# Contacts between a minibinder and a pyridoxamine 5'-phosphate oxidase family protein

The target was a pyridoxamine 5'-phosphate oxidase family protein from Bacillota, possibly a single domain of it, and the binder had 70 residues. All structures and outcomes here reflect a prediction model's reading of the interface rather than laboratory measurement.

Target sequence: MRMTDEIKKLIGTLNPIPIATCDCEADEERKSSVNLIFVTFLKVYDDETLLIANNKFYKTMRNLNKNPNVSIALYNPDNNRSFQLKGKASVYLEGEIFEETVQWVQSGRPNINPQAAVLVHIEKIYSKAKRLVEQNGELTFVRGII

Starting design: GSSSSSDDDLDDLPPPFRPMLAAAVEAALDMAKNPNAVFEVTAEDLDGGDEEFLKKMIKLAKKMIKEFLN

The two are predicted to dock like this:
Amino acid sequence: MRMTDEIKKLIGTLNPIPIATCDCEADEERKSSVNLIFVTFLKVYDDETLLIANNKFYKTMRNLNKNPNVSIALYNPDNNRSFQLKGKASVYLEGEIFEETVQWVQSGRPNINPQAAVLVHIEKIYSKAKRLVEQNGELTFVRGII
Amino acid sequence: GSSSSSDDDLDDLPPPFRPMLAAAVEAALDMAKNPNAVFEVTAEDLDGGDEEFLKKMIKLAKKMIKEFLN
Repeated sequence: MRMTDEIKKLIGTLNPIPIATCDCEADEERKSSVNLIFVTFLKVYDDETLLIANNKFYKTMRNLNKNPNVSIALYNPDNNRSFQLKGKASVYLEGEIFEETVQWVQSGRPNINPQAAVLVHIEKIYSKAKRLVEQNGELTFVRGII
Repeated sequence: GSSSSSDDDLDDLPPPFRPMLAAAVEAALDMAKNPNAVFEVTAEDLDGGDEEFLKKMIKLAKKMIKEFLN
């Protein structure tokens, strides 16, 4: 799902950004566990992908190892719009994406050593009861779509 | 009393952060598809930003989750 220009601009200006993960393992004897954190290194990677640095995740990383689903919450104070971005995480402990992430984090905070890079491919974008759709190259928020 | 000061500190967040926290709590609640899940707010990236400010946001998010569940 391609992000709008407004959403990409918000991600470039907001700090911190809240993200939620869930192990989503529930049965008759136990409940699933949802974890909410506030990340400080999150940026647009491409039109459909976010990059998050895992600097010291623990419960969040345990959730992602079980279930790749991530929800990202954004709020635009200029117009009071809120958004939920839902996507799937891919975790990189080495290689080009990981090295890029280390360089990015350390350019701002040289003493931080990221443990992993997390790419989130965006699948669905919501603004309240509306979902973002793309038709003929045009992005529009539409009611009544799950 | 220090107890009154603690509640005032949580309410002293700059205006845009309360609606952002509301959006964050909504995202967490929606992820579970129902309120029967266990909901946690943890400090997993404090080194990247203002630790004192992040801790205030975490405290308020926990309070907001409890209010939605009750």

The binder's first helix lay across target Pro18, Leu36 and Phe38, with its Met31 against target Ala20, Cys22 and Val70. A binder strand, from Val38 to Thr42, paired through its backbone with target Ser32, Val34 and Leu36. In the following loop, binder Glu44 and Asp45 hydrogen-bonded to the target near Thr40 and Asn55 to Thr60. The second helix covered target Pro16 and Phe38.

Each design was compared with the baseline, the best sequence so far. Replacements, all in the binder, were carried forward only when they improved on it.

## 1. Glu40Ile + Asp45Ala

Predicted affinity fell sharply. Strand residue Glu40 had formed a salt bridge with target Lys59; isoleucine lost this and the backbone bond to target Leu36. In the loop, alanine gave up Asp45's hydrogen bonds to target Thr40 and Asn55. Two polar attachments vanished together, so either could have been responsible.

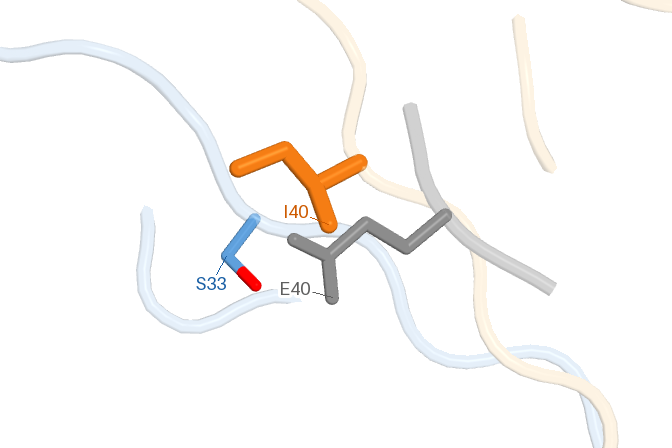
Glu40Ile near target Ser33, with the old binder laid onto the new pose, the old side chain gray, the new one orange and the target blue. Only one of the repeated predictions is pictured each time, with dashes for its possible hydrogen bonds; the text goes by what most predictions agree on, which may be fewer bonds.

## 2. Pro19Gly + Gly49Ile

This pair was predicted to boost binding and became the baseline. Loop residue Gly49 had only grazed the target, whereas isoleucine rested against target Pro16 and Thr40. In the first helix, glycine surrendered most of Pro19's contact with target Tyr75. The added nonpolar contact was the more plausible source of the gain, though neither replacement was tested alone.

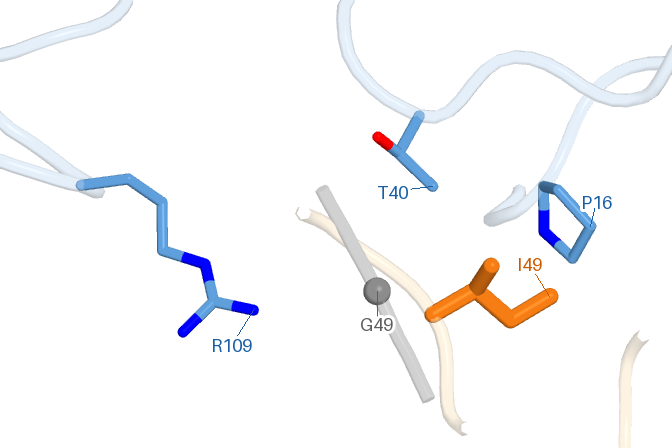
Gly49Ile beside target Pro16, Thr40 and Arg109.

## 3. Asp47Glu + Ala61Arg

The design was expected to be a much weaker binder. Glutamate kept loop position 47 against target Ile112 and added a salt bridge to target Arg109. In the second helix, Ala61 had sat at the edge of target Leu36 and Phe38, where arginine found no stable partner. Binder Ile49 and Leu54 also lost nonpolar contacts, suggesting that a long, charged side chain disturbed this hydrophobic region.

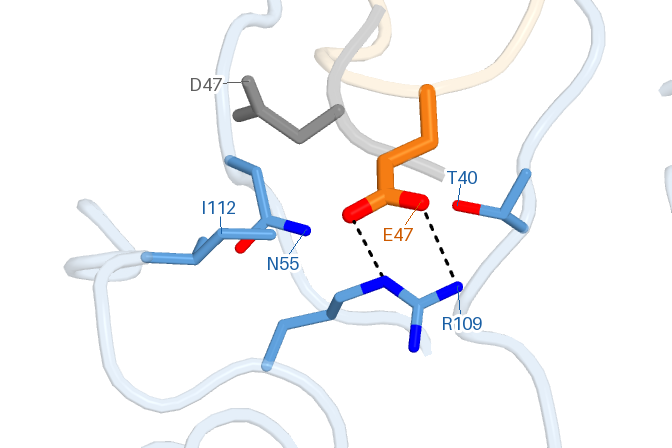
Asp47Glu with target Thr40, Asn55, Arg109 and Ile112.

## 4. Glu26Met + Ile58Lys

Predicted binding was weaker. Methionine in the first helix could not maintain Glu26's salt bridge to target Lys128 and merely brushed target Gln84. Lysine in the second helix lost Ile58's contact with target Phe38. Each position had exchanged a well-matched side chain for one of opposite character, and both may have contributed.

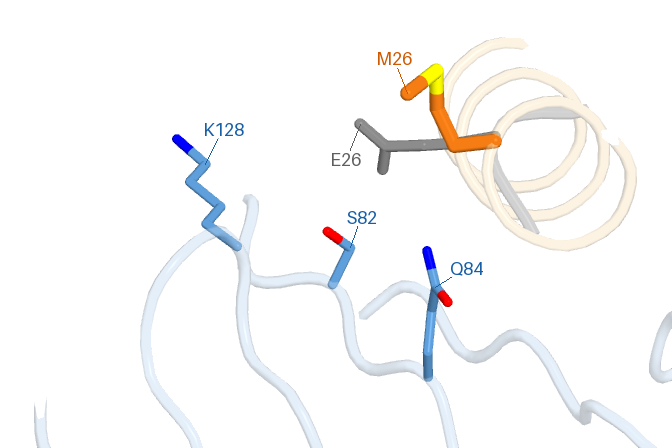
Glu26Met near target Ser82, Gln84 and Lys128.

## 5. Asp45Asn + Asp47Phe

Predicted affinity was essentially unchanged, so the baseline stood. Asn45 retained hydrogen bonding to target Thr40 and reached target Asn55 and Phe57. Phe47 stayed against target Ile112, adding contact with target Asn55 and a backbone bond to Thr40. The loop apparently did not need either negative charge, but its extra contacts brought no clear benefit.

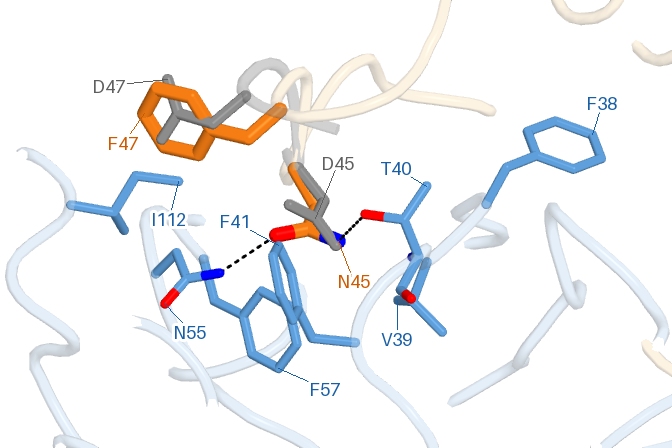
Asp45Asn and Asp47Phe among target Val39, Thr40, Asn55, Phe57 and Ile112.

## 6. Leu21Phe + Asp45Glu

By the model, this design was far less likely to bind. The longer Glu45 bonded to target Asn55 and Lys56 but abandoned target Thr40. Phe21, in the first helix, met target Phe38 as leucine had, while binder Leu54 and Ile58 lost contact with that ring. Crowding around the ring, the loop's altered bonding, or both could have explained the decline.

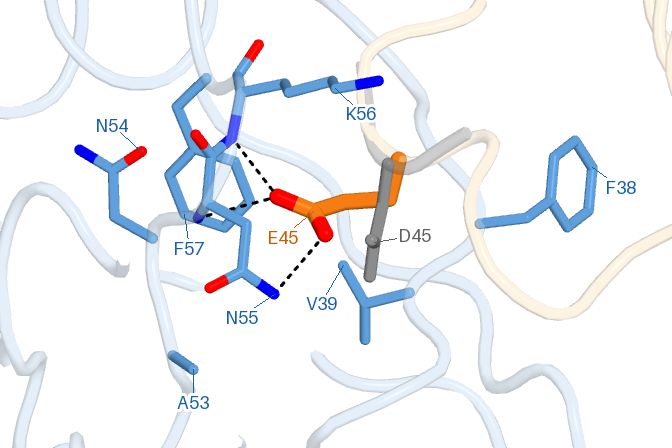
Asp45Glu beside target Val39, Asn55, Lys56 and Phe57.

## 7. Ser3Glu + Glu40Asp

These replacements left predicted binding about level. Position 3, in the amino-terminal tail, had no lasting target contact before or after. Asp40 preserved the strand pairing and the salt bridge to target Lys59, although it lost a hydrogen bond to target Ser33 and some packing against the lysine. A shorter acid seemed sufficient.

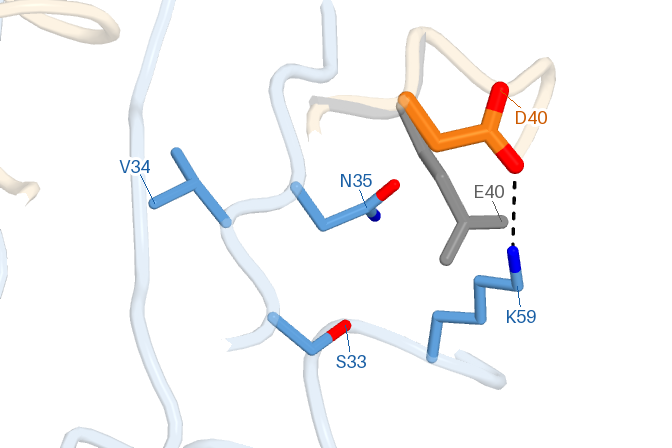
Glu40Asp with target Ser33, Val34, Asn35 and Lys59.

## 8. Phe17Val + Glu40Asp

The design was expected to bind about as well as the baseline. Phe17, in the first helix, had only skimmed target Asn15 and Pro16, and valine's withdrawal from them appeared to cost little. Asp40 again held target Lys59, supporting the idea that charge mattered more than length there.

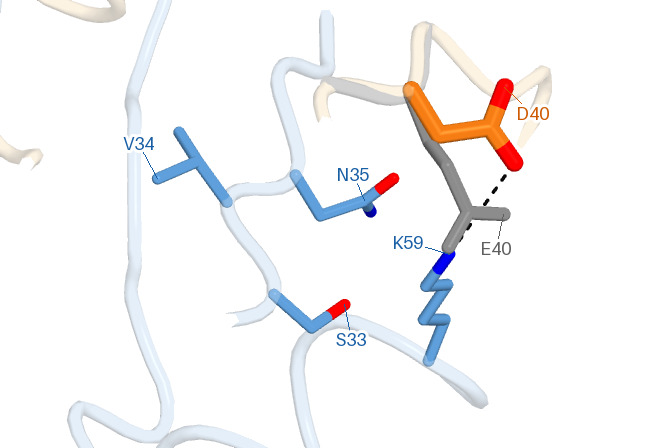
Glu40Asp alongside target Ser33, Val34, Asn35 and Lys59.

## 9. Ala24Leu + Asp45Ile

The combination was predicted to diminish binding greatly. Leu24, in the first helix, kept alanine's contacts with target Pro18 and Leu36 and also reached target Phe38. Ile45, with no polar side-chain atoms, lost the bonds to target Thr40 and scarcely met the surface. That loss probably hurt, and leucine may also have been too bulky for its site.

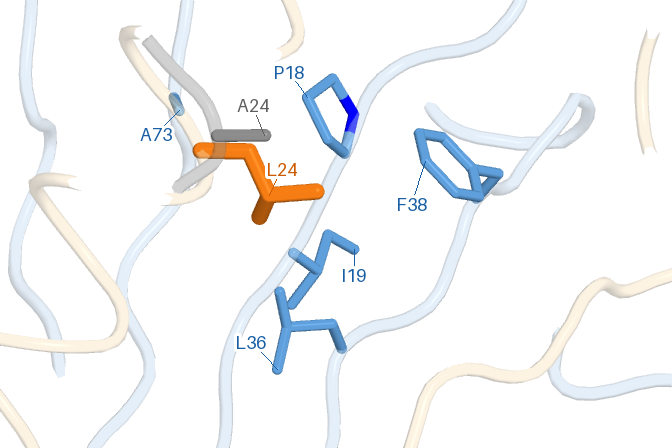
Ala24Leu among target Pro18, Leu36, Phe38 and Ala73.

## 10. Asn36Val + Phe39Leu

Predicted binding was much weaker. Val36, in the loop before the strand, made fuller contact with target Lys31 than asparagine had. Leu39 still lay against target Val34, and binder Met31 lost contact with target Asn69. These small differences did not explain so large a drop.

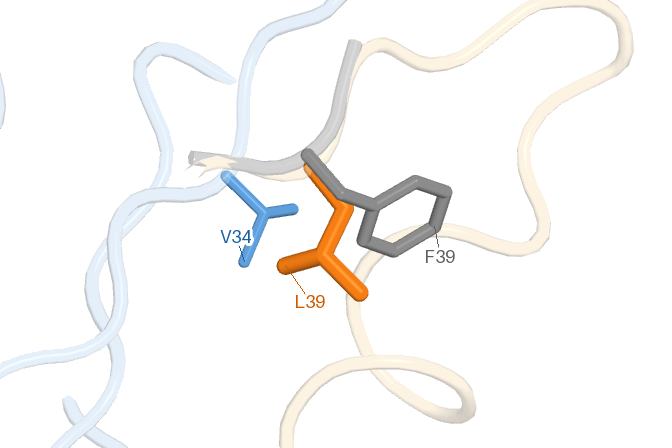
Phe39Leu beside target Val34.

## 11. Phe17Leu + Asp47Glu

Predicted affinity held roughly steady. Leu17 lost phenylalanine's marginal contacts, while Glu47 remained against target Ile112 and gained a backbone bond to target Thr40. Glutamate's acceptance here pointed to Ala61Arg as the likelier liability in design 3.

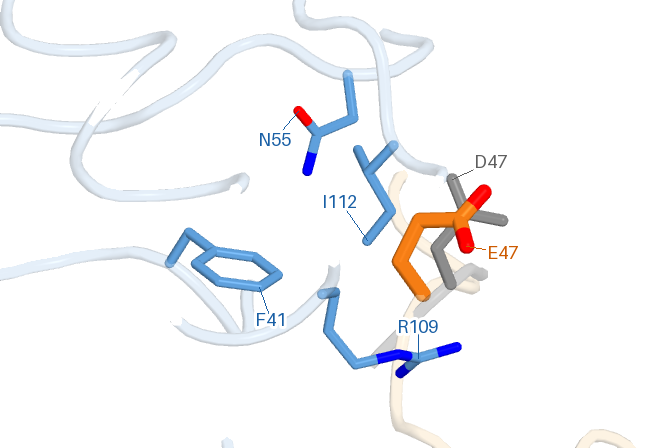
Asp47Glu near target Phe41, Asn55, Arg109 and Ile112.

## 12. Val41Ile + Asp45Ala

The model judged this design less likely to bind. Ile41 kept the strand's contact with target Leu36, though binder Ile58 came away from target Phe38. Ala45 touched target Phe57 but lost aspartate's hold on target Val39 and Thr40. As in designs 1 and 9, the missing hydrogen bonds at position 45 offered a plausible cause.

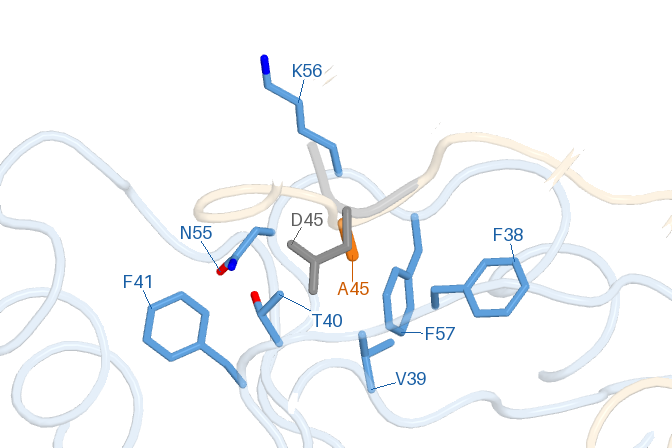
Asp45Ala with target Val39, Thr40, Asn55 and Phe57.

## 13. Glu44Asp + Ile58Val

Predicted affinity fell. Glu44 had hydrogen-bonded to target Asn35, Thr60 and the backbone from Tyr58 to Thr60. Aspartate lost this network, bonding instead to the backbone of target Phe38 and Lys56, and binder Asp45 also loosened. Val58 still touched target Phe38, so the shortened acid was the stronger suspect.

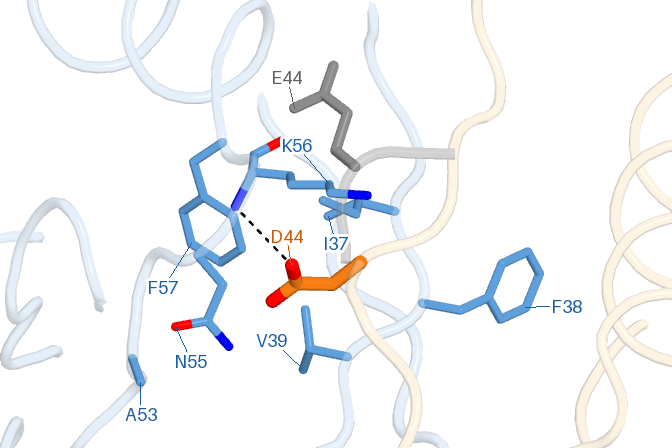
Glu44Asp among target Ile37, Phe38, Lys56 and Phe57.

## 14. Phe39Ile + Glu44Phe

This design was expected to be a weaker binder. Of glutamate's many partners, Phe44 retained only target Phe57, and Ile39 nearly lost the side-chain contact with target Val34. An aromatic ring could not accept hydrogen bonds from backbone amides as the carboxylate had, which probably contributed.

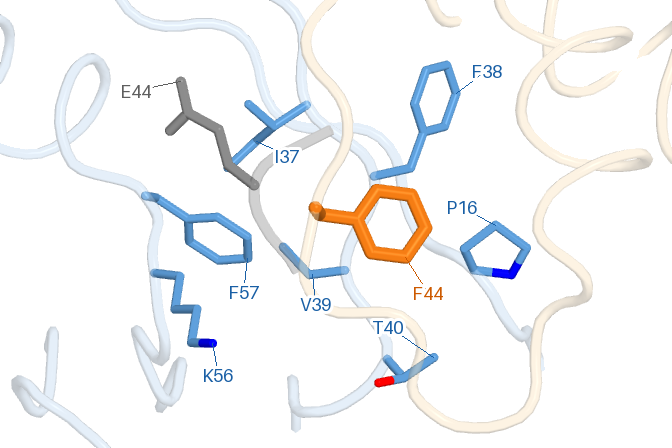
Glu44Phe near target Ile37, Val39, Lys56 and Phe57.

## 15. Val38Gln + Glu44Trp

Predicted binding was weaker than the baseline's. Gln38 preserved the strand's backbone bonds to target Ser32 and Val34. Trp44 settled against target Ile37, Val39, Ile52 and Phe57 but lost glutamate's polar network. Even broad hydrophobic contact apparently did not compensate.

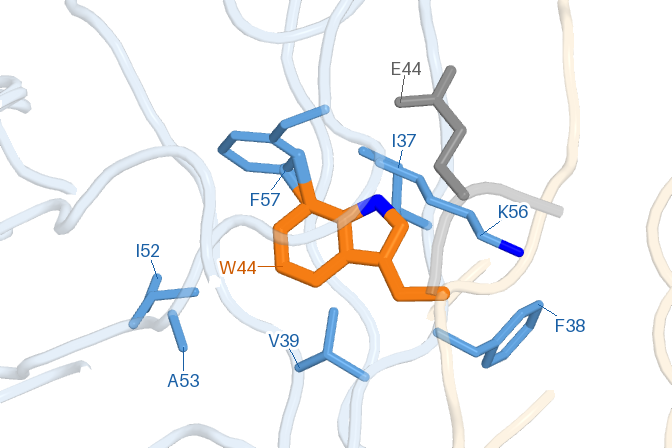
Glu44Trp among target Ile37, Val39, Ile52 and Phe57.

## 16. Asp45Asn + Leu46Ser

Predicted affinity rose, and this design became the baseline. Asn45 held target Thr40 through its backbone and added hydrogen bonds to the backbone of target Ala53, Asn55 and Lys56. Leu46 had lacked a stable target contact, whereas serine bonded to the backbone of target Phe38. Since Asn45 brought no gain alongside Phe47 in design 5, the benefit may have come from serine or from the pair together.

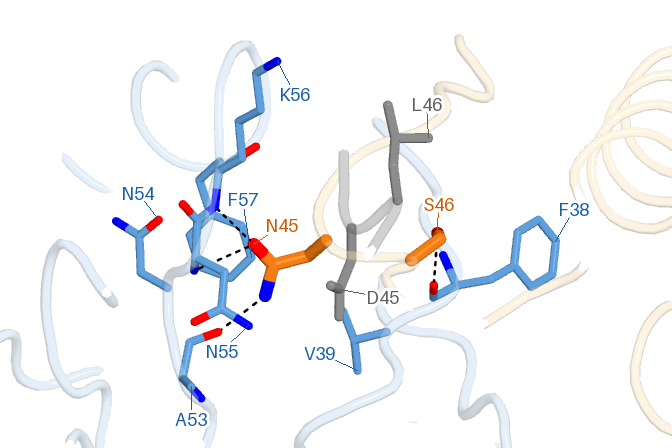
Asp45Asn and Leu46Ser with target Phe38, Val39, Ala53, Asn55, Lys56 and Phe57.

## The resulting design

The best design overall carried Pro19Gly + Asp45Asn + Leu46Ser + Gly49Ile. It was expected to be a stronger binder than the starting design, and its interface was predicted with confidence.

Final sequence: GSSSSSDDDLDDLPPPFRGMLAAAVEAALDMAKNPNAVFEVTAENSDGIDEEFLKKMIKLAKKMIKEFLN

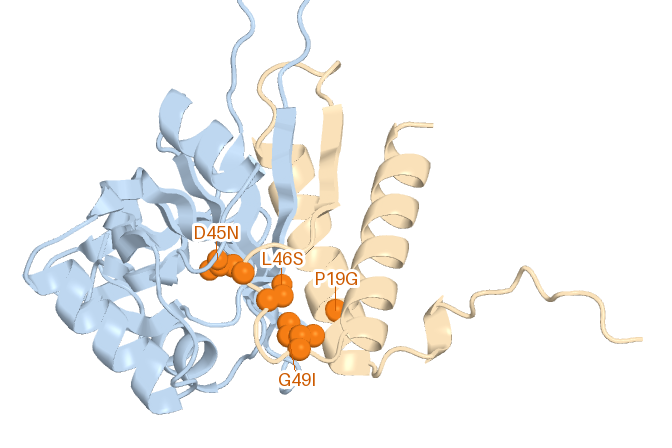
The whole final complex, with the target pale blue, the binder pale orange and side chains that differ from the start as orange spheres.

## What the target wants from a binder

The predictions favored a binder strand paired with target Ser32 to Leu36, with an acid of either length at position 40 facing target Lys59. In the loop, they favored glutamate at 44, whose reach and polarity seemed to suit the target backbone at Tyr58 to Thr60. Position 45 fared best with a short polar side chain near target Thr40, especially asparagine beside Ser46.

They also favored nonpolar cover for target Pro16, Pro18, Leu36 and Phe38, supplied by binder Met20, Leu21, Ala24, Val41, Ile49 and Leu54. Binder Met31 against target Ala20 and Cys22, Phe39 against target Val34, and Glu26 opposite target Lys128 completed the preferred arrangement. Binder positions 3, 17 and 47 tolerated the replacements tried.

Because replacements came in pairs, the cautions are inferences. The predictions argued against nonpolar side chains at 40, 44 or 45, a shorter acid at 44 or a longer one at 45, smaller residues at 39, added bulk at 21 or 24, and positive charge at 58 or 61 beside target Phe38.